Substitutions in an antibody against a YCII-related domain

An arginine on one of the target's helices was met by both chains of the starting antibody, with heavy-chain residues packed against it and light-chain residues hydrogen bonded to it. The target was a YCII-related domain-containing protein from Harpellales, and the binder was an antibody Fv. All structures were generated by modelling, and all effects on binding were predicted from them rather than measured.

Target sequence: MIQQNPKYFYFIIHESTDPIHVARKPSVVDEHVAYLKTIKAESYLQSAAVIKNKDGDYIGAILLCRADSEHHAKSLIENDPFVKDGIWDINTLKVHEVLIMHI

Starting heavy and light variable domains: VH: QVQLQQSGAELVKPGASVKLSCKASGYTFTSYRIYWVKQRPGQGLEWIGEIFPRFDTTNFNEKFKSKATLTVDKSSSTAYMQLSSLTSEDSAVYYCTRGSFFDYWGQGTLVTVSA VL: DIQMTQSPASLSVSVGETVTITCRASENIKKMLAWYQQKQGKSPQLLVYAASNLADGVPSRFSGSGSGTQYSLKINSLQSEDFGSYYCQHQYKRPYTFGGGTKLEIK

The predicted pose of the binder on its target:
Amino acid sequence: MIQQNPKYFYFIIHESTDPIHVARKPSVVDEHVAYLKTIKAESYLQSAAVIKNKDGDYIGAILLCRADSEHHAKSLIENDPFVKDGIWDINTLKVHEVLIMHI
Amino acid sequence: QVQLQQSGAELVKPGASVKLSCKASGYTFTSYRIYWVKQRPGQGLEWIGEIFPRFDTTNFNEKFKSKATLTVDKSSSTAYMQLSSLTSEDSAVYYCTRGSFFDYWGQGTLVTVSA
Amino acid sequence: DIQMTQSPASLSVSVGETVTITCRASENIKKMLAWYQQKQGKSPQLLVYAASNLADGVPSRFSGSGSGTQYSLKINSLQSEDFGSYYCQHQYKRPYTFGGGTKLEIK
Repeated sequence: MIQQNPKYFYFIIHESTDPIHVARKPSVVDEHVAYLKTIKAESYLQSAAVIKNKDGDYIGAILLCRADSEHHAKSLIENDPFVKDGIWDINTLKVHEVLIMHI
Repeated sequence: QVQLQQSGAELVKPGASVKLSCKASGYTFTSYRIYWVKQRPGQGLEWIGEIFPRFDTTNFNEKFKSKATLTVDKSSSTAYMQLSSLTSEDSAVYYCTRGSFFDYWGQGTLVTVSA
Repeated sequence: DIQMTQSPASLSVSVGETVTITCRASENIKKMLAWYQQKQGKSPQLLVYAASNLADGVPSRFSGSGSGTQYSLKINSLQSEDFGSYYCQHQYKRPYTFGGGTKLEIK
């Protein structure tokens, strides 16, 4: 039996703190959602969550991705329209390879 | 504070090329796109294109796609625009600007194309 | 390409008056519109982003409004330092085009 364990990566990324960048969201959100749907359909995106602050503002995202390598996983996030347009601040990106526990 | 310092005025011959610079300071250079804008005397403003320094990715107004080349040097926080095959129609002031809605502008570089 | 039609092209007014400059987009730009001021011999400066948000340091006598295809910049109680040229620009989809400009001259 030839079976390889899938690799999984958690990404944590925050929105830009510059309100002028975040104000661009309405022109980018449809492309962002379409991109997420594409990588979900390709079985790369496993889950996505929005980070909220105490006031209920959306301040970032946490994504779980299946990928062949850390390089591949990072490229998936870096190609997101929100990253390309600076709505998500790439300098805040944290990446962790994870093992998914089934309990 | 954010500053974009552009290179000095250029007087060039038709058919030549020129490379303009835009040195950024006061922010994380790789976090914001640099945009380039053309302004001819008595004419309005035209968006030329943009570069995202993190990824060296560019987008161009189709009108300028064969005219302009955009690059960056991350170690010096400097963006460059090369204009090729210059004609009198390229005589203009060229601005670099940063970020969404062009919130910060350089002082402009005058390019004069004269025989 | 989205075309931006700005009016009037020029305006001669006195200090203390209220002026309105308009900008029409050839299609819905979903409030992704900026206004810039350019004083003689200077670079443009951002006044308003996303149709109605004042940039930092812009006096409250400036205001932006509009939605869809119709947008306005209003200047209440005009001051002598407000003369110059004004431009709208959309940033909804590339290419990001500018209006033709409005030259504001103080009588």

Numbering ran sequentially along each chain, without an antibody scheme, making that arginine target Arg24. Each variant was compared with the reference, meaning the best design so far, and its substitutions were carried forward only if it became the new reference.

The first variant carried light R94N in CDR-L3, where the arginine had formed a salt bridge with target Asp85. Its predicted association with the target was disfavored relative to the reference. No reliable pose emerged, but a shorter, neutral asparagine probably could not replace the charge pairing.

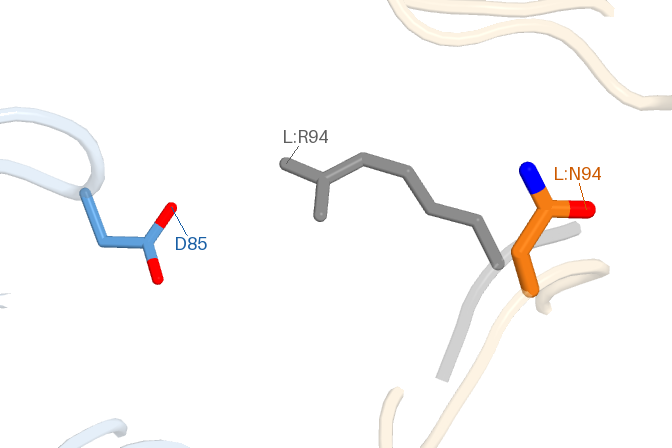
Light R94N is shown near target Asp85, with the old side chain gray, the new one orange and target residues blue. Only one of the repeated predictions is pictured each time, with dashes for its possible hydrogen bonds; the text follows the consensus of the predictions, so the two can differ.

Next came heavy F52D and S100A with light Y96R. On the target, the phenylalanine had lain against Lys84, the serine had touched Arg24 and hydrogen bonded to His21, and the tyrosine had hydrogen bonded to Arg24. The computed outcome for binding was a decline. The variant could not be placed with confidence, and no single substitution could be blamed.

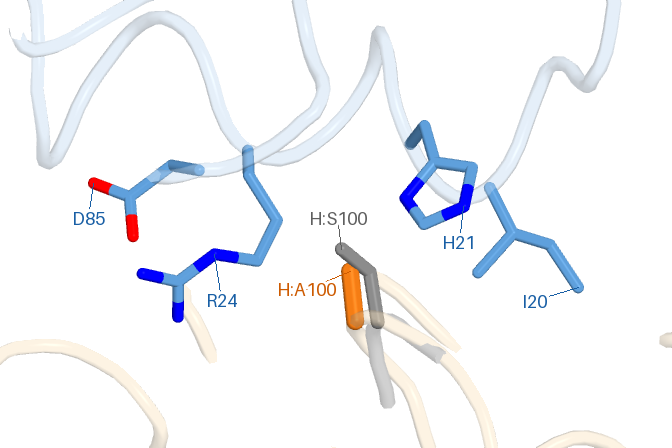
Heavy S100A is overlaid on the earlier pose beside target Ile20, His21, Arg24 and Asp85.

Heavy G99D altered a CDR-H3 glycine that had only grazed target His21. The modelled interaction suffered. The new contacts were uncertain, though aspartate may have restricted the loop's backbone or brought an unwelcome negative charge toward target Asp18.

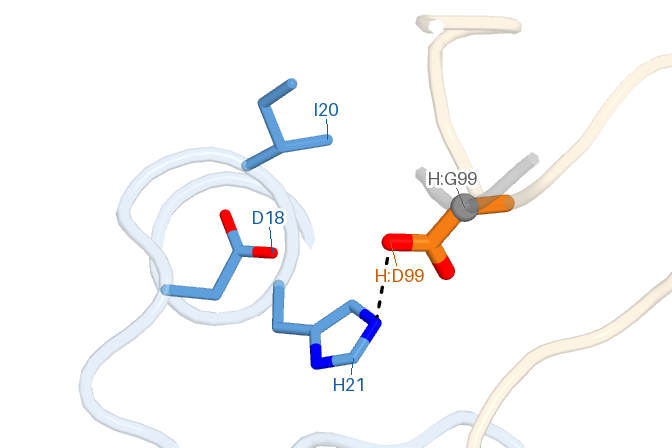
Heavy G99D is shown with target Asp18, Ile20 and His21.

Heavy F55V and S100D were combined with light Y49E. Besides the serine at target His21, these replaced a phenylalanine against target Glu78 and a framework tyrosine over target Ile20 and Ala23. Predicted association was less favorable than for the reference. No dependable pose resulted, but putting acids beside a largely nonpolar patch was a plausible cost.

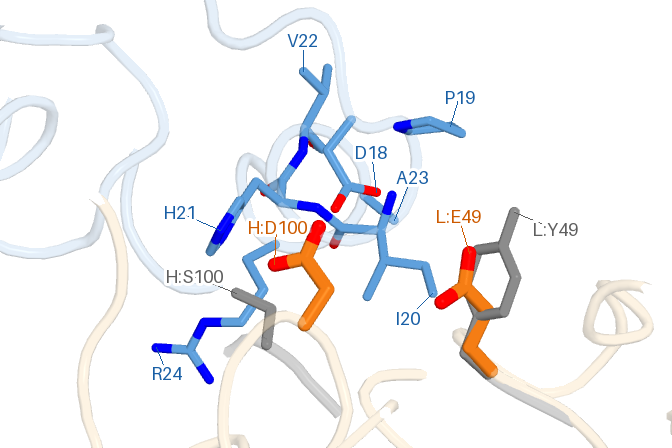
Heavy S100D and light Y49E are overlaid on the earlier pose along target Asp18 through Arg24.

Another variant joined heavy R54L, F101L and D103T. The arginine had touched target Ile90 and hydrogen bonded to Asn91, the phenylalanine had covered target Ile20, Ala23 and Arg24, and the aspartate had met target Ile20 near Asp18. Binding was predicted to decline. With the pose unresolved, a helpful substitution could have been hidden among harmful ones.

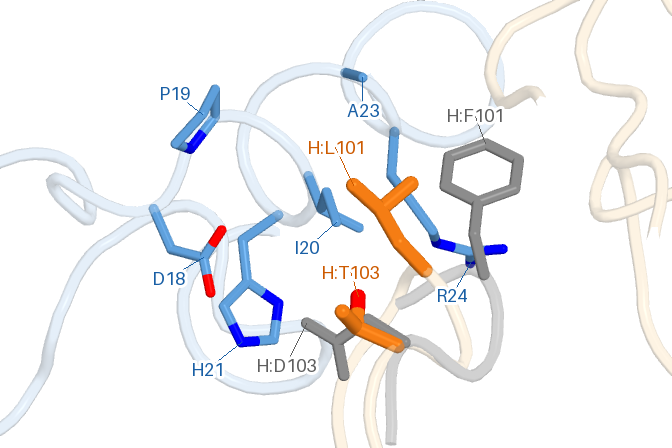
Heavy F101L and D103T are overlaid on the earlier pose near target Asp18, Ile20, Ala23 and Arg24.

Heavy S31D and light R94P replaced a CDR-H1 serine hydrogen bonded to target Asn91 and the arginine paired with target Asp85. The computed interaction weakened. The geometry was doubtful, but proline could not form a salt bridge, so losing the arginine may again have mattered.

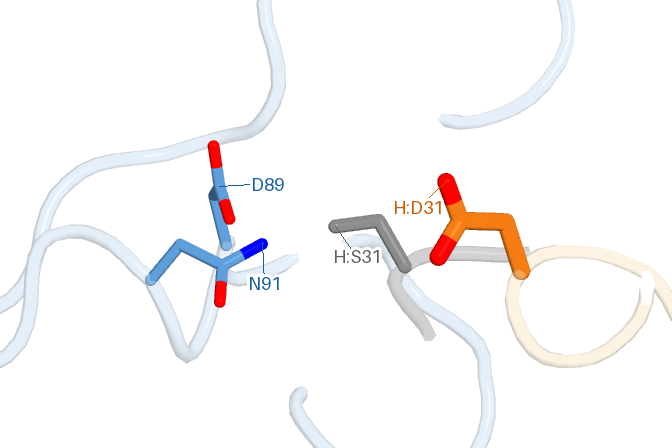
Heavy S31D is shown with target Asp89 and Asn91.

Heavy T28S changed a threonine that had just reached target Asn91, while light Y49S removed the ring over target Ile20 and Ala23. Association was predicted to be disfavored. No trustworthy pose was found. Lost tyrosine packing seemed the likelier cause, since serine could cover little of that surface.

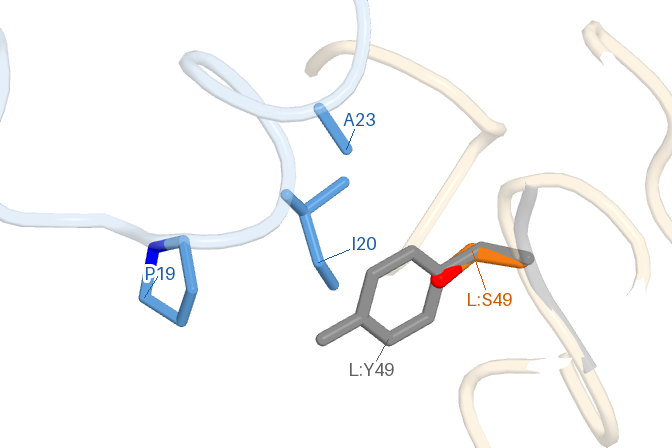
Light Y49S is overlaid on the earlier pose beside target Pro19, Ile20 and Ala23.

Heavy F55K came with light A50D and Q91D. The phenylalanine had rested on target Glu78, the alanine had brushed target Ala23, and the glutamine's backbone had hydrogen bonded to target Arg24. The expected outcome was a decline in binding. New charge pairs were conceivable on paper, but there was no credible pose to support them or explain the loss.

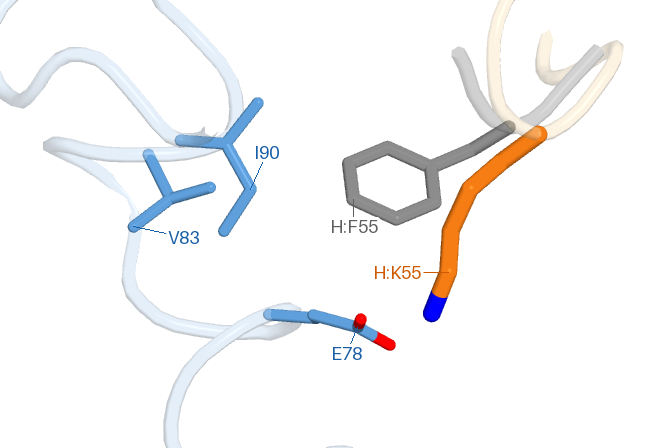
Heavy F55K is overlaid on the earlier pose near target Glu78, Val83 and Ile90.

Heavy D103Y replaced the CDR-H3 aspartate that had touched target Ile20 while lying close to the like-charged target Asp18. The predicted interaction benefited, and this variant became the reference. Tyrosine kept the contact with target Ile20, although the backbone bond from light Gln91 to target Arg24 disappeared. The likely gains were relief from repulsion and a better partner for the nonpolar isoleucine.

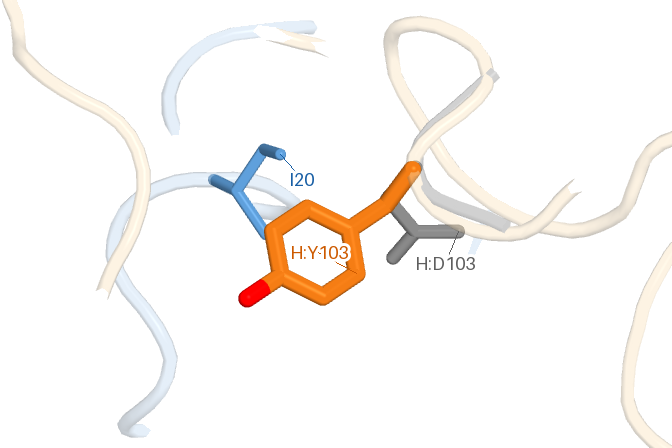
Heavy D103Y is shown beside target Ile20, with the earlier binder overlaid on the variant's pose.

Heavy R33K and F55L were then combined with light A50E. In the updated reference, the CDR-H1 arginine had bridged to target Glu31 and Asp85 while pressing against the positive Lys84. The CDR-H2 phenylalanine had touched target Ser75, Glu78 and Asn79, and the CDR-L2 alanine had scarcely reached target Ala23. Predicted association was strongly favored, and all three substitutions entered the reference.

Heavy Lys33 kept the bridge to target Asp85 and the packing against Lys84, without the close approach of like charges. Heavy Leu55 lay against target Glu78 and Asn79, and light Glu50 made fuller contact with target Ala23. Elsewhere, heavy Ser31 regained its bond to target Asn91, heavy Arg54 its contact with target Ile90, and light Gln91 its bond to target Arg24, while light Tyr96 lost its own bond to that arginine. Less repulsion and a better fit may both have helped, but the credit could not be divided.

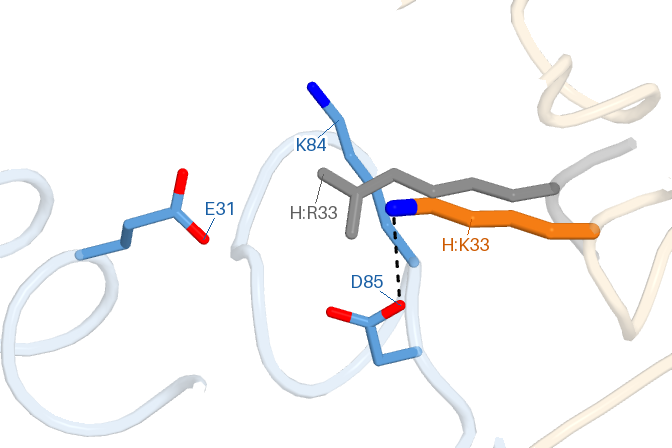
Heavy R33K is shown with target Glu31, Lys84 and Asp85.

Heavy K33N then exchanged the lysine that had met target Lys84 and Asp85. The computed outcome was a large decline in binding. No reliable pose remained. Since arginine and lysine had both paired with target Asp85, the position probably needed reach and a positive charge.

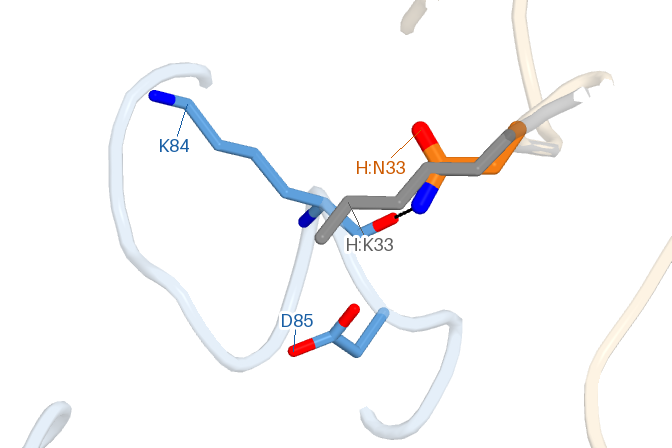
Heavy K33N is shown with target Lys84 and Asp85.

Light Y96R replaced a CDR-L3 tyrosine that by then only skimmed target Arg24. The modelled interaction suffered greatly. The new arginine sat close to the target's, suggesting repulsion. Heavy Ser100 also lost its contact with target Ile20, and light Gln91 lost a backbone bond to target Ser27.

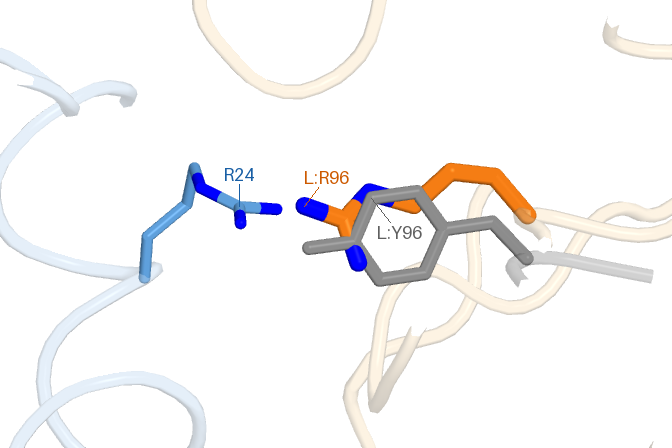
Light Y96R is shown beside target Arg24.

Heavy S31P and light Y96F changed the serine bonded to target Asn91 and the same tyrosine near target Arg24. Predicted association was strongly disfavored. Proline rested on target Ile90 without the hydrogen bond, and phenylalanine stayed at the fringe of target Arg24. Light Arg94 gained a bridge to target Asp85 but approached target Arg24, while heavy Glu50 approached target Asp85. The missing bond and these like-charge encounters may have shared responsibility.

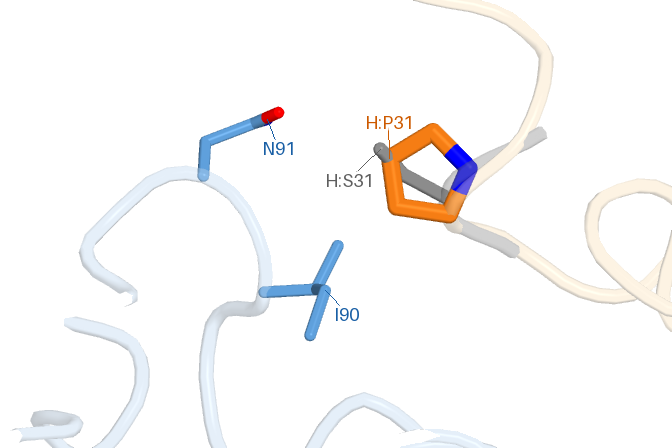
Heavy S31P is shown with target Ile90 and Asn91.

Heavy R54Y replaced a CDR-H2 arginine that had lain against target Glu78 and Ile90, forming a salt bridge with the glutamate. Binding was predicted to decline steeply. Tyrosine kept the packing but offered target Glu78 only a hydrogen bond. Heavy Thr30, Ser31 and Tyr32 gained bonds to target Asn91, Asp89 and Asp18, respectively. However, bonds from heavy Ser100 to target His21 and light Gln91 to target Ser27 vanished, as did heavy Leu55's contact with target Asn79. The new bonds apparently could not repay the salt bridge and these wider losses.

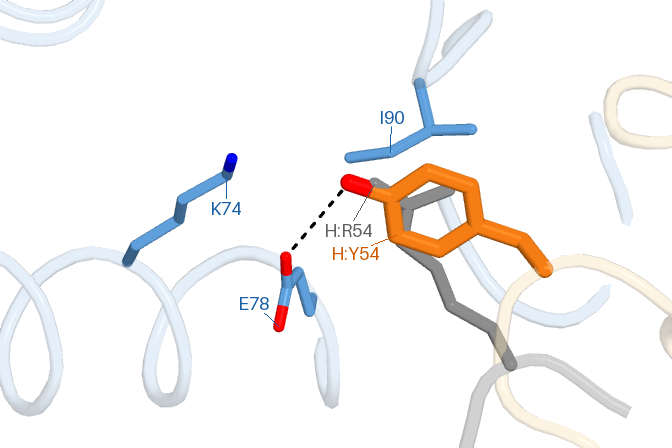
Heavy R54Y is shown with target Lys74, Glu78 and Ile90.

Heavy S100Y enlarged the CDR-H3 serine that had nestled among target Ile20, His21 and Arg24 and hydrogen bonded to the histidine. The computed interaction suffered severely. The variant had no convincing pose, plausibly because a ring could not fit in the serine's place.

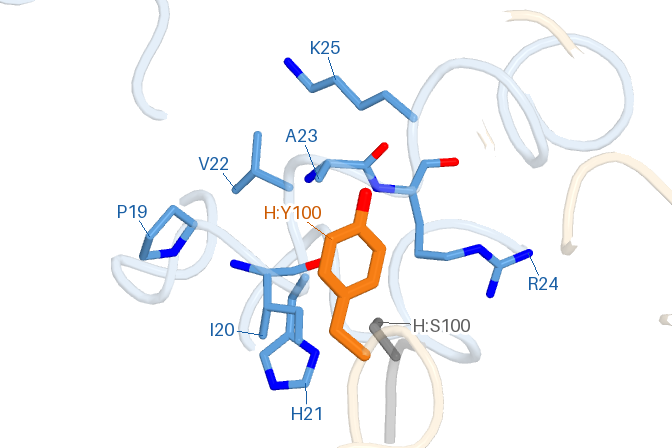
Heavy S100Y is overlaid on the earlier pose along target Pro19 through Lys25.

Heavy L55H, S100M and F101D changed the leucine against target Glu78 and Asn79, that same serine, and the phenylalanine over target Ile20, Ala23 and Arg24. Predicted association was far less favorable. The new contacts could not be established, but crowding at heavy position 100 and lost aromatic packing at 101 were reasonable suspects.

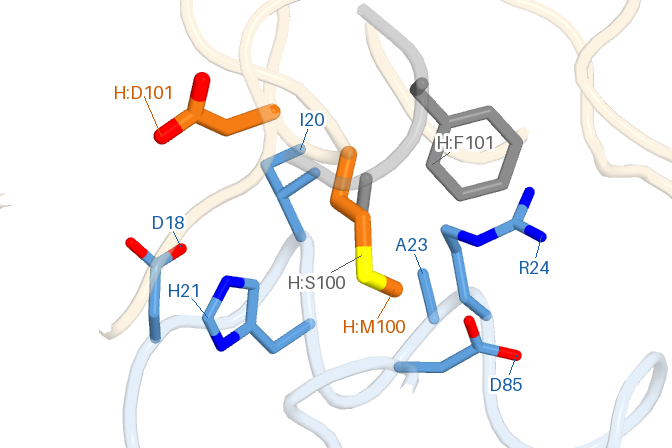
Heavy S100M and F101D are shown near target Ile20, His21, Ala23 and Arg24.

Heavy L55F and light E50A restored starting residues at positions touching target Glu78, Asn79 and Ala23, while heavy S100D replaced the serine bonded to target His21. The modelled outcome was a large decline in binding. Phenylalanine met target Glu78 and Lys84, but alanine and aspartate made only glancing contacts, and the histidine bond was gone. Heavy Ser31 also lost its bond to target Asn91, and heavy Lys33 its packing against target Lys84. Losing the serine probably contributed, though its effect could not be separated from the reversions.

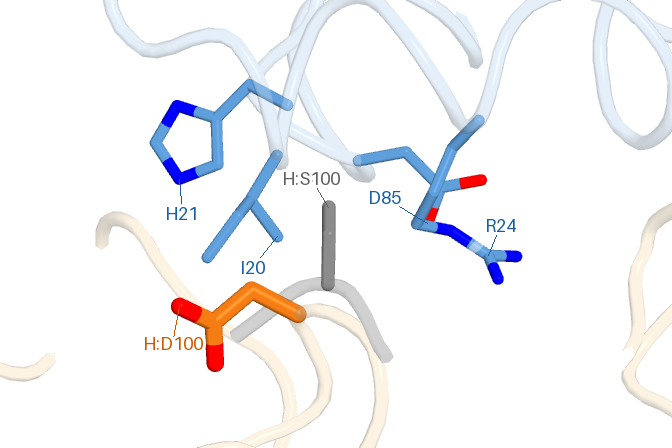
Heavy S100D is shown with target Ile20, His21, Arg24 and Asp85.

Heavy S31T and light Y92R replaced the serine bonded to target Asn91 and a CDR-L3 tyrosine against target Ser27. The predicted interaction benefited, and both substitutions joined the reference. Threonine, which also has a hydroxyl, preserved the hydrogen bond, while arginine only brushed target Pro26, Ser27 and Asp30. These contacts did not clearly explain the gain.

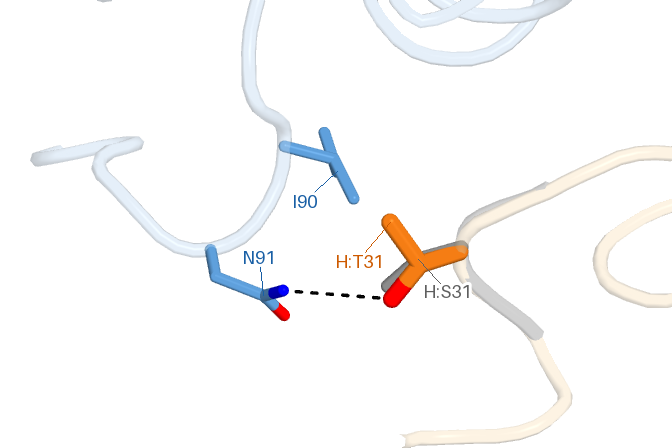
Heavy S31T is shown with target Ile90 and Asn91.

That variant was the best overall, with a confidently modelled interface and predicted binding far better than at the start. It carried heavy S31T, R33K, F55L and D103Y, with light A50E and Y92R.

Final sequences: VH: QVQLQQSGAELVKPGASVKLSCKASGYTFTTYKIYWVKQRPGQGLEWIGEIFPRLDTTNFNEKFKSKATLTVDKSSSTAYMQLSSLTSEDSAVYYCTRGSFFYYWGQGTLVTVSA VL: DIQMTQSPASLSVSVGETVTITCRASENIKKMLAWYQQKQGKSPQLLVYEASNLADGVPSRFSGSGSGTQYSLKINSLQSEDFGSYYCQHQRKRPYTFGGGTKLEIK

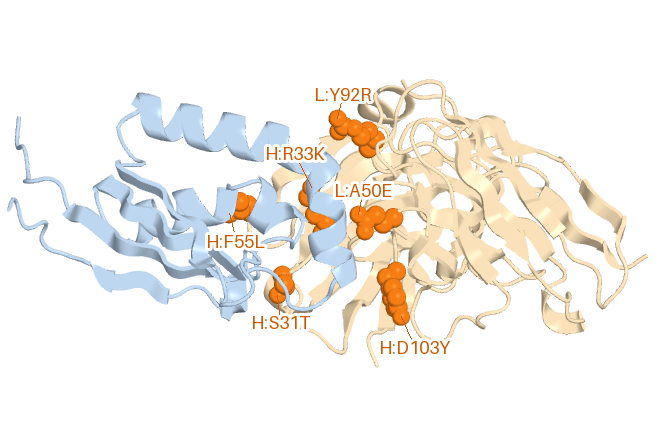
The final complex is shown with the target pale blue, the binder pale orange and side chains that differ from the start as orange spheres.

Around target Ile20, His21, Ala23 and Arg24, the predictions favored a small hydrogen-bonding serine at heavy 100, accompanied by the rings of heavy Phe101, heavy Tyr103 and light Tyr49. At the target's acids they favored long, positive side chains: heavy Lys33 for Asp85, heavy Arg54 for Glu78, and light Arg94 for Asp85 or, in the final model, Glu31. A hydroxyl at heavy 31 appeared to suit target Asn91. That preference, like those for heavy Leu55 and Phe101 and light Tyr49, Glu50 and Arg92, rested only on combined substitutions.

The predictions argued against bulk at heavy 100, acids at heavy 99 or 103, a positive charge at light 96 beside target Arg24, and neutral replacements for the residues that formed the final salt bridges.